Tuning a nanobody against an actinomycete N-acetyltransferase

The target is an N-acetyltransferase from Actinomycetota, possibly a single domain of it: MASGRPSGARSTAPEERSPVESNPSSVVLETDRLVLRTLVPADLDALAALYADPEVRRYFPDGTRTRKETREELDWIIDVYYGRYGYGLWATVLKETGAFIGRCGLLPWEIEGRTEVEVAYLLDRSHWGRGLATEAARAIAGHAFATLPVDRLICLIDPENSASRNVATRLGMSLLWKDYVDEYGTCDVYALPRDGVLL

The starting binder is a 118-residue nanobody: QVQLVESGGGLVQPGGSLRLSCVASGFSSSYFSSNWFRQAPGKEREFVAGVRAKDGSTYYADSVKGRFTVSRDDAKNTVYLQMNSLKPEDTGVYYCKRERRSPNMFLWGQGTQVTVSS

In silico complex, binder last:
Amino acid sequence: MASGRPSGARSTAPEERSPVESNPSSVVLETDRLVLRTLVPADLDALAALYADPEVRRYFPDGTRTRKETREELDWIIDVYYGRYGYGLWATVLKETGAFIGRCGLLPWEIEGRTEVEVAYLLDRSHWGRGLATEAARAIAGHAFATLPVDRLICLIDPENSASRNVATRLGMSLLWKDYVDEYGTCDVYALPRDGVLL
Amino acid sequence: QVQLVESGGGLVQPGGSLRLSCVASGFSSSYFSSNWFRQAPGKEREFVAGVRAKDGSTYYADSVKGRFTVSRDDAKNTVYLQMNSLKPEDTGVYYCKRERRSPNMFLWGQGTQVTVSS
């Protein structure tokens, strides 16, 4: 399942590690069925497999990603977003199997002089139709309101992406702007105010 | 380390020229749009010039058309702003921004001071 426009479509043993050698993932939040943890360089193969699937990237106008392009994004999330914002896209792991099934999280935006934070969700297609994107997005929204000084959250969704719109609607988001246009195209912007009513 | 670094600012007399550089390091930016902004004291940051990721087309604020030229060198991960016929009104801190979508990714540089003064 994808969100955003360009819109908006995959270890338990405790060990002591020195700060110099350690770069393990950190759990950000958990749901009934999911663990959301920071991405690490070792996630490249799973993320690249997700981004190589044309159905997963169906509503992204630039289509699928090569492994090289995926590495660039992975490094960006780790090196820029986590450090500068304290948030970003997180590996989405199904508890039952331990499998990496997608990436979901928060993205910063600057829109018309206003700072916004997007809730983003993307799962591999074998896990669609099970309510997992909604489960992730709901937990992400709660986390964002608990940890960030924002009045609302947004989603940017391709007008034809009904699945992503349904997730936003189940979150309680309302349409903020129809046909918002930038140099990358057109999307619908949904918003969830901190108090749950956007008016 | 991922960053953008502007350089090439300085003090120049009216009518002079400067060339600013914005070097991206730690990431490949061939799919990023690259934009220049400036901020005078007490004013909001304003757009100056840019180059679009998709087609490499350039675009300019009316106040700088014909005087400024933006260009990029993808092999060097660098965007340039050639500023000619500088005026006191061009004084400010010049920032570069790289950005793309899917997902939304953007980065600002730290800025470089340009002062146009007699």

The site includes a helical stretch (Glu69, Glu72, Glu73, Trp76, Tyr81), strand residues Leu107 to Glu110, and loops carrying Arg57 to Arg65 and Asp182 to Tyr184. Numbering is sequential along each chain, not by an antibody scheme.

All structures and binding outcomes here are computed, not measured. Each mutant is compared with the parent, the best design so far. Substitutions are always in the binder, and the residues they touch are the target's.

1. Q: Tyr31, in CDR1, only grazes Glu69. Tighter or looser binding after Tyr31 to Phe? A: Tighter, as predicted, so this becomes the parent. The pose shifts, and Phe31 rests against Glu69 and Glu72. Losing the hydroxyl may let the loop sit closer to the helix.

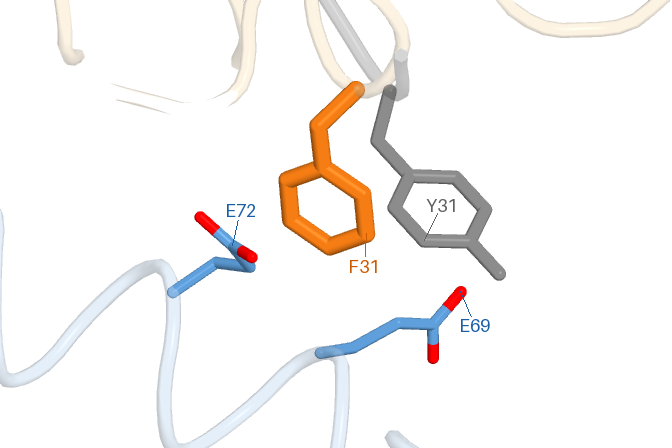
Tyr31 to Phe (old binder laid onto the new pose), with the old side chain gray, the new one orange, and target Glu69 and Glu72 blue. Here and below, any dashes link polar atoms that lie close in one sampled model; the text counts only contacts that most of the models share.

2. Q: Phe32 in CDR1 touches Trp76. In CDR3, Glu99 lies near the like-charged Glu183, while Phe106 contacts Pro108 and Glu110 and makes a backbone hydrogen bond to Tyr81. With Phe32 to Val, Glu99 to Gln and Phe106 to Val, is binding tightened or loosened? A: Greatly loosened, by the look of the prediction, with no reliable placement of the binder. Losing both rings may outweigh any relief of charge repulsion, though no substitution is isolated.

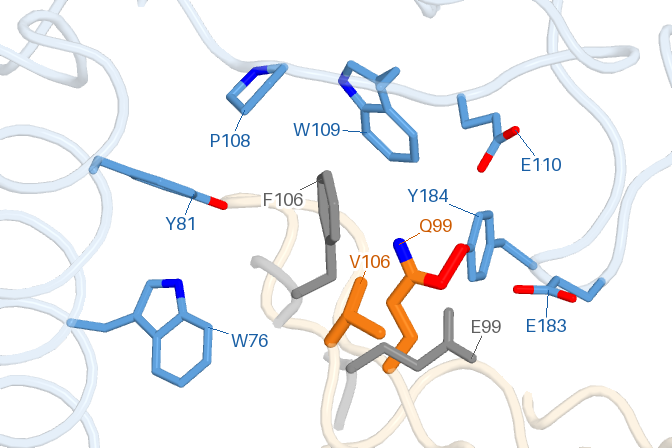
Phe106 to Val and Glu99 to Gln, with target Tyr81, Pro108, Glu110 and Glu183.

3. Q: Phe106 lies against Pro108 and Glu110. Were the binder to carry Phe106 to Tyr, how would it fare? A: Likely better than the parent, which it replaces. Tyr106 keeps the backbone bond to Tyr81 and touches Pro108 and Trp109. Over in CDR1, the binder's Ser28 and Ser30 gain hydrogen bonds to Glu72. The new hydroxyl has no evident partner, so the benefit may be indirect.

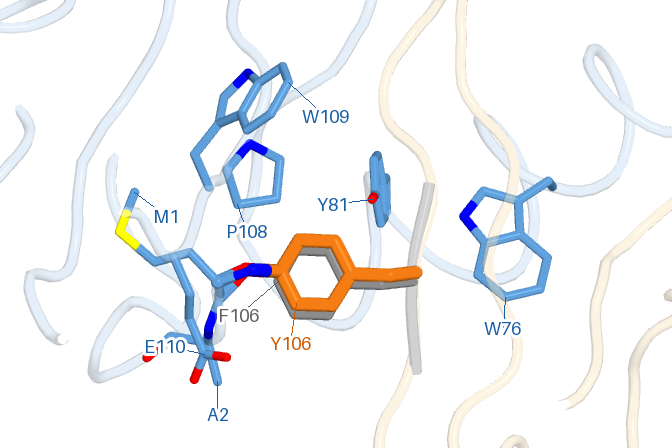
Phe106 to Tyr, with target Tyr81, Pro108, Trp109 and Glu110.

4. Q: In CDR3, Arg100 forms salt bridges with Glu72 and Glu73, Pro103 nestles against Glu73, Leu89 and Leu107, and Asn104 hydrogen-bonds to Tyr81 and Pro108. Do Arg100 to Ser, Pro103 to Phe and Asn104 to Tyr together increase binding, decrease it or leave it unchanged? A: Predicted binding decreases sharply, and no trustworthy complex emerges. Lost charge and crowding by the new rings are both plausible causes.

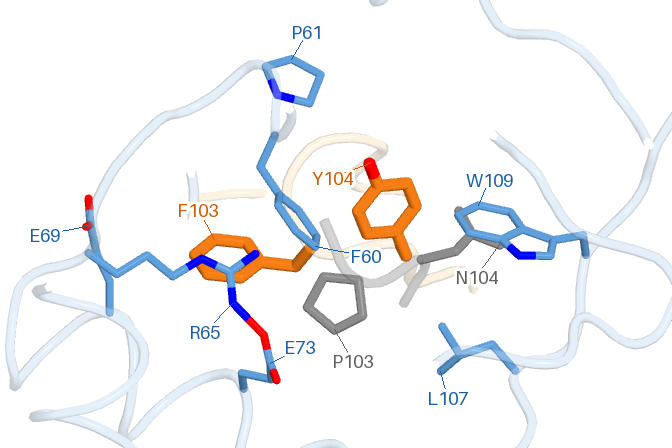
Asn104 to Tyr and Pro103 to Phe, with target Glu73, Leu107 and Trp109.

5. Q: Ser29, in CDR1, hydrogen-bonds to Glu72 through its backbone. Is the Ser29 to Leu mutant going to bind worse? A: Yes, far worse in the prediction, which cannot settle on a pose. Leucine could make the same backbone bond, so its bulk may instead disturb the loop's shape.

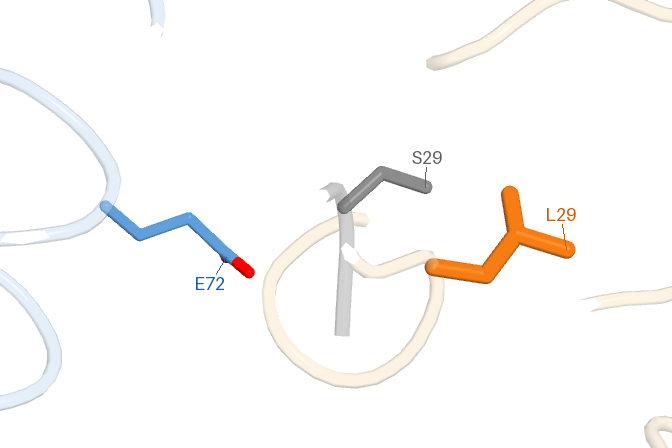
Ser29 to Leu, laid onto the parent's pose, with target Glu72.

6. Q: Arg101, in CDR3, lies against Trp109 and Tyr184, forms a salt bridge with Asp182 and makes a backbone bond to Arg65. Does Arg101 to Lys sacrifice binding strength? A: Yes, a great deal of predicted strength. Lysine keeps all those contacts, so they do not explain the drop. The visible loss is in CDR1, where the binder's Ser28 and Ser30 let go of Glu72.

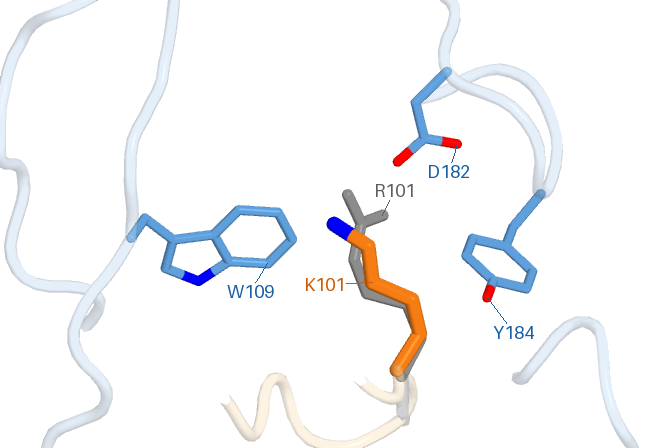
Arg101 to Lys, with target Trp109, Asp182 and Tyr184.

7. Q: Ser102, in CDR3, touches Phe60 and makes backbone bonds to Arg57 and Arg65. Tighter or looser after Ser102 to Pro? A: Looser, as modelled. Proline adds contact with Pro61 but loses the Arg57 bond, and the binder's Ser28 and Ser30 release Glu72. Its rigid ring may hold the backbone in a less suitable shape.

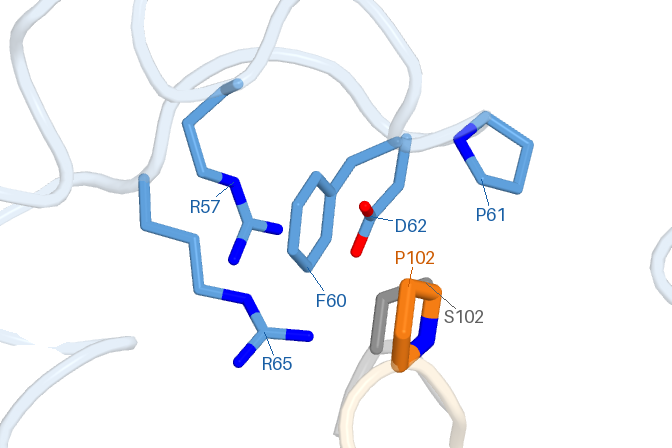
Ser102 to Pro, with target Arg57, Phe60, Pro61 and Arg65.

8. Q: Phe31 now lies along Lys68, Glu69 and Glu72, Arg101 pairs with Asp182, and Ser102 bonds to Arg57 and Arg65. With Phe31 to Thr, Arg101 to Lys and Ser102 to Asn, is binding tightened or loosened? A: Tightened, by the look of the model, and all three pass into the new parent. Thr31 adds a side-chain hydrogen bond to Glu72, and Asn102 adds one to Asp62 while keeping its backbone bonds. The salt bridges from binder position 101 to Asp182 and from Arg100 to Glu72 disappear. The new polar bonds may compensate, but the credit belongs to the set, which succeeds with a lysine that fared badly alone.

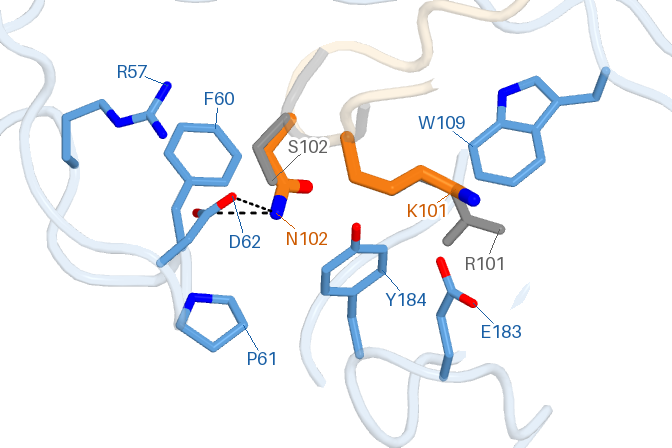
Ser102 to Asn and Arg101 to Lys, with target Arg57, Asp62, Trp109 and Tyr184.

9. Q: Phe32 rests on Trp76. Were the binder to carry Phe32 to Tyr, how would it fare? A: Likely far worse than the parent. The ring still meets Trp76, but the pose shifts and the binder's Ser30 loses bonds to Lys68 and Glu72. There may be no comfortable place for the hydroxyl.

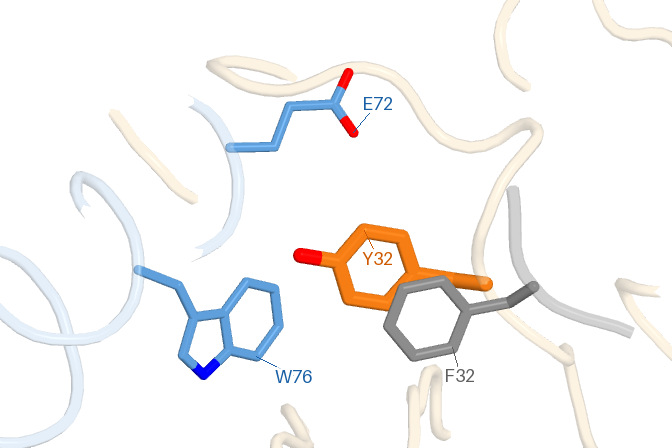
Phe32 to Tyr, with target Glu72 and Trp76.

10. Q: Asn104 touches Trp109 and bonds through its backbone to Tyr81 and through its side chain to the backbone of Pro108. How would you classify binding after Asn104 to Pro: increased, decreased or unchanged? A: Decreased, in the computation. Proline gains contact with Leu107 but has no amide to offer Pro108, and the binder's Tyr106 loses its Tyr81 bond. Asparagine probably helps pin CDR3 to the strand.

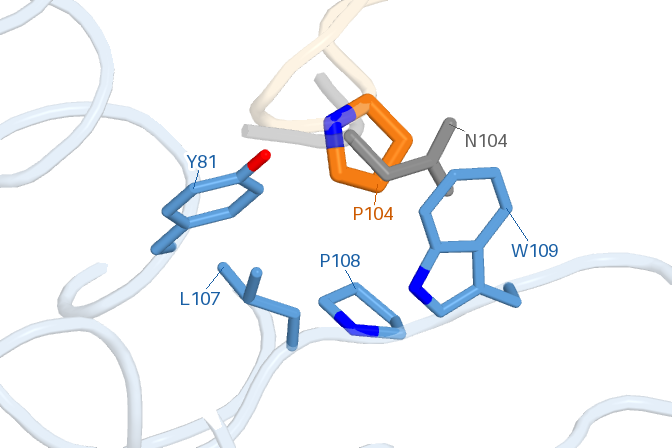
Asn104 to Pro, with target Tyr81, Leu107, Pro108 and Trp109.

11. Q: Thr31 touches Lys68 and Glu69 and bonds to Glu72 through both backbone and side chain. Is the Thr31 to Leu mutant going to bind worse? A: Yes, it is expected to. Leu31 touches Arg65 and Glu69 but gives up the Glu72 bonds, and the binder's Ser30 loses its backbone bond there too. Nonpolar contact seems a poor trade for that anchoring.

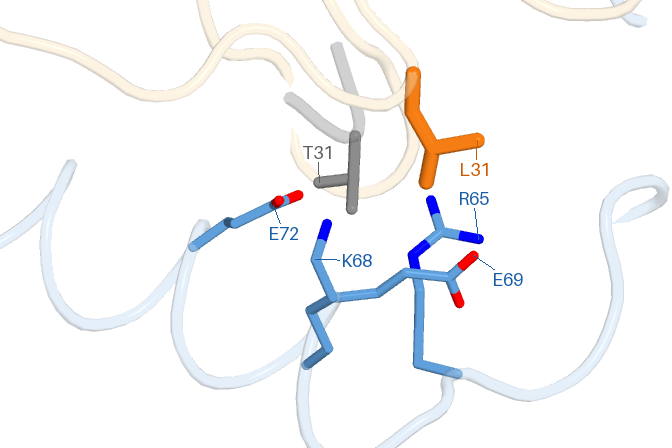
Thr31 to Leu, with target Arg65, Lys68, Glu69 and Glu72.

12. Q: Arg100 sits near Arg65, forms a salt bridge with Glu73 and bonds to the backbone of Glu69. Does Arg100 to Lys sacrifice binding strength? A: Yes, the predicted loss is large. Lysine pairs with Glu72 instead, the pose shifts, and the binder's Ser30 loses bonds to Lys68 and Glu72. Charge alone seems insufficient, perhaps because arginine's broad tip can hold several partners at once.

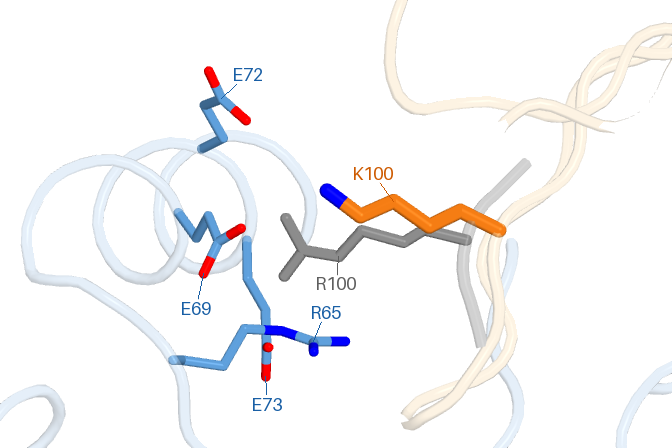
Arg100 to Lys, with target Arg65, Glu69, Glu72 and Glu73.

13. Q: The parent's Phe32 leans on Trp76. Tighter or looser after Phe32 to Ile? A: Much looser, as predicted, with no dependable docking. Taken with the tyrosine result, this suggests the spot needs a flat ring without a polar tip.

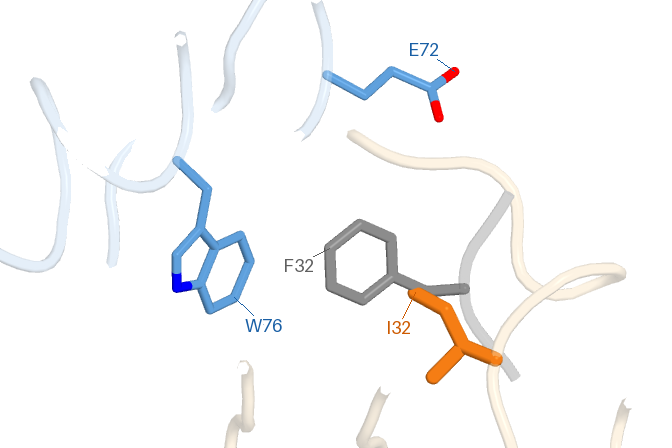
Phe32 to Ile, with target Glu72 and Trp76.

14. Q: Lys101 lies against Trp109 and Tyr184, with a backbone bond to Arg65. With Lys101 to Leu, is binding tightened or loosened? A: Loosened, going by the model. Leucine keeps those contacts, and only the binder's Val2 slips off Asp79, so the contacts explain little. Positive charge near Asp182 and Glu183 may help even without a salt bridge.

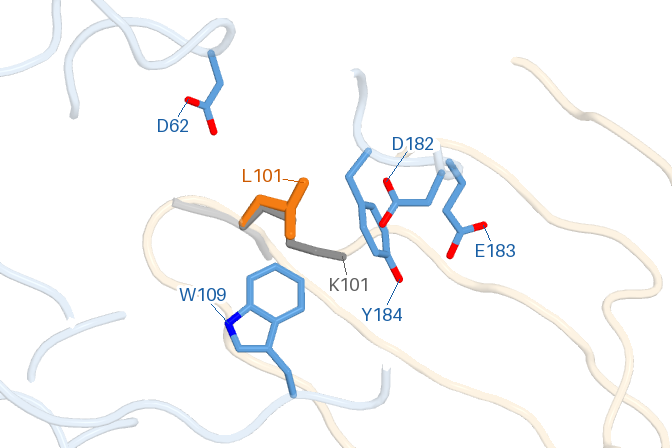
Lys101 to Leu, with target Trp109, Asp182, Glu183 and Tyr184.

15. Q: Ser28 touches and hydrogen-bonds to Glu72. Were the binder to carry Ser28 to Arg, how would it fare? A: Likely worse than the parent. Despite its complementary charge, arginine merely brushes Glu72 and Ser7. It is probably too long to replace serine's close-range bond.

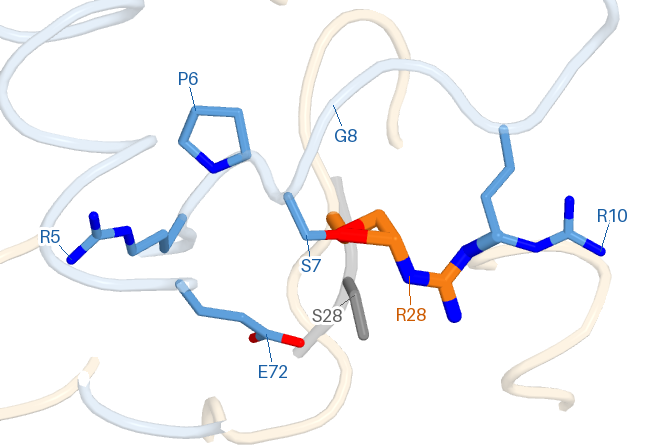
Ser28 to Arg, with target Ser7 and Glu72.

The best design is mutant 8, which differs from the start by Thr31, Lys101, Asn102 and Tyr106. It is predicted to bind far better than the starting nanobody, with a confidently modelled interface: QVQLVESGGGLVQPGGSLRLSCVASGFSSSTFSSNWFRQAPGKEREFVAGVRAKDGSTYYADSVKGRFTVSRDDAKNTVYLQMNSLKPEDTGVYYCKRERKNPNMYLWGQGTQVTVSS

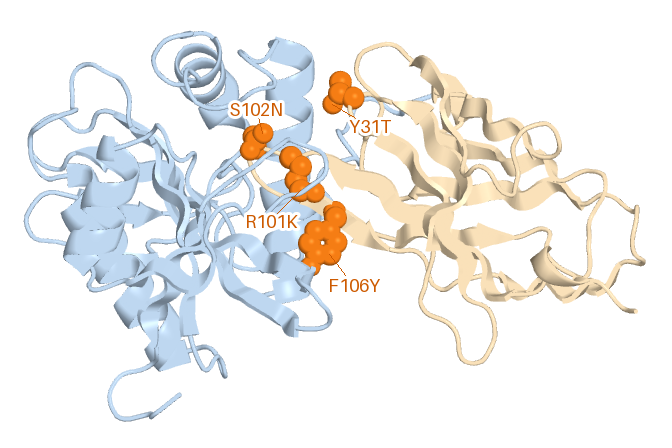
The final complex, target pale blue and binder pale orange, with side chains that differ from the start as orange spheres.

So what does this target want? In CDR1, the predictions favor small polar residues at binder positions 28 to 31, gathered around the target's Glu72, and phenylalanine at 32 against Trp76. Many weaker mutants lose part of that hold on Glu72, even when the substitution is in CDR3.

In CDR3, they favor arginine at 100 for Glu73, a positive side chain at 101 beside Trp109 and Tyr184, asparagines at 102 and 104 for Asp62 and Pro108, and tyrosine at 106. The binder's Pro103 and Met105 also line the interface, but neither is tested alone. The predictions argue against bulk at 28 and 29, leucine at 31 or 101, tyrosine or isoleucine at 32, proline at 102 or 104, and treating lysine and arginine as interchangeable.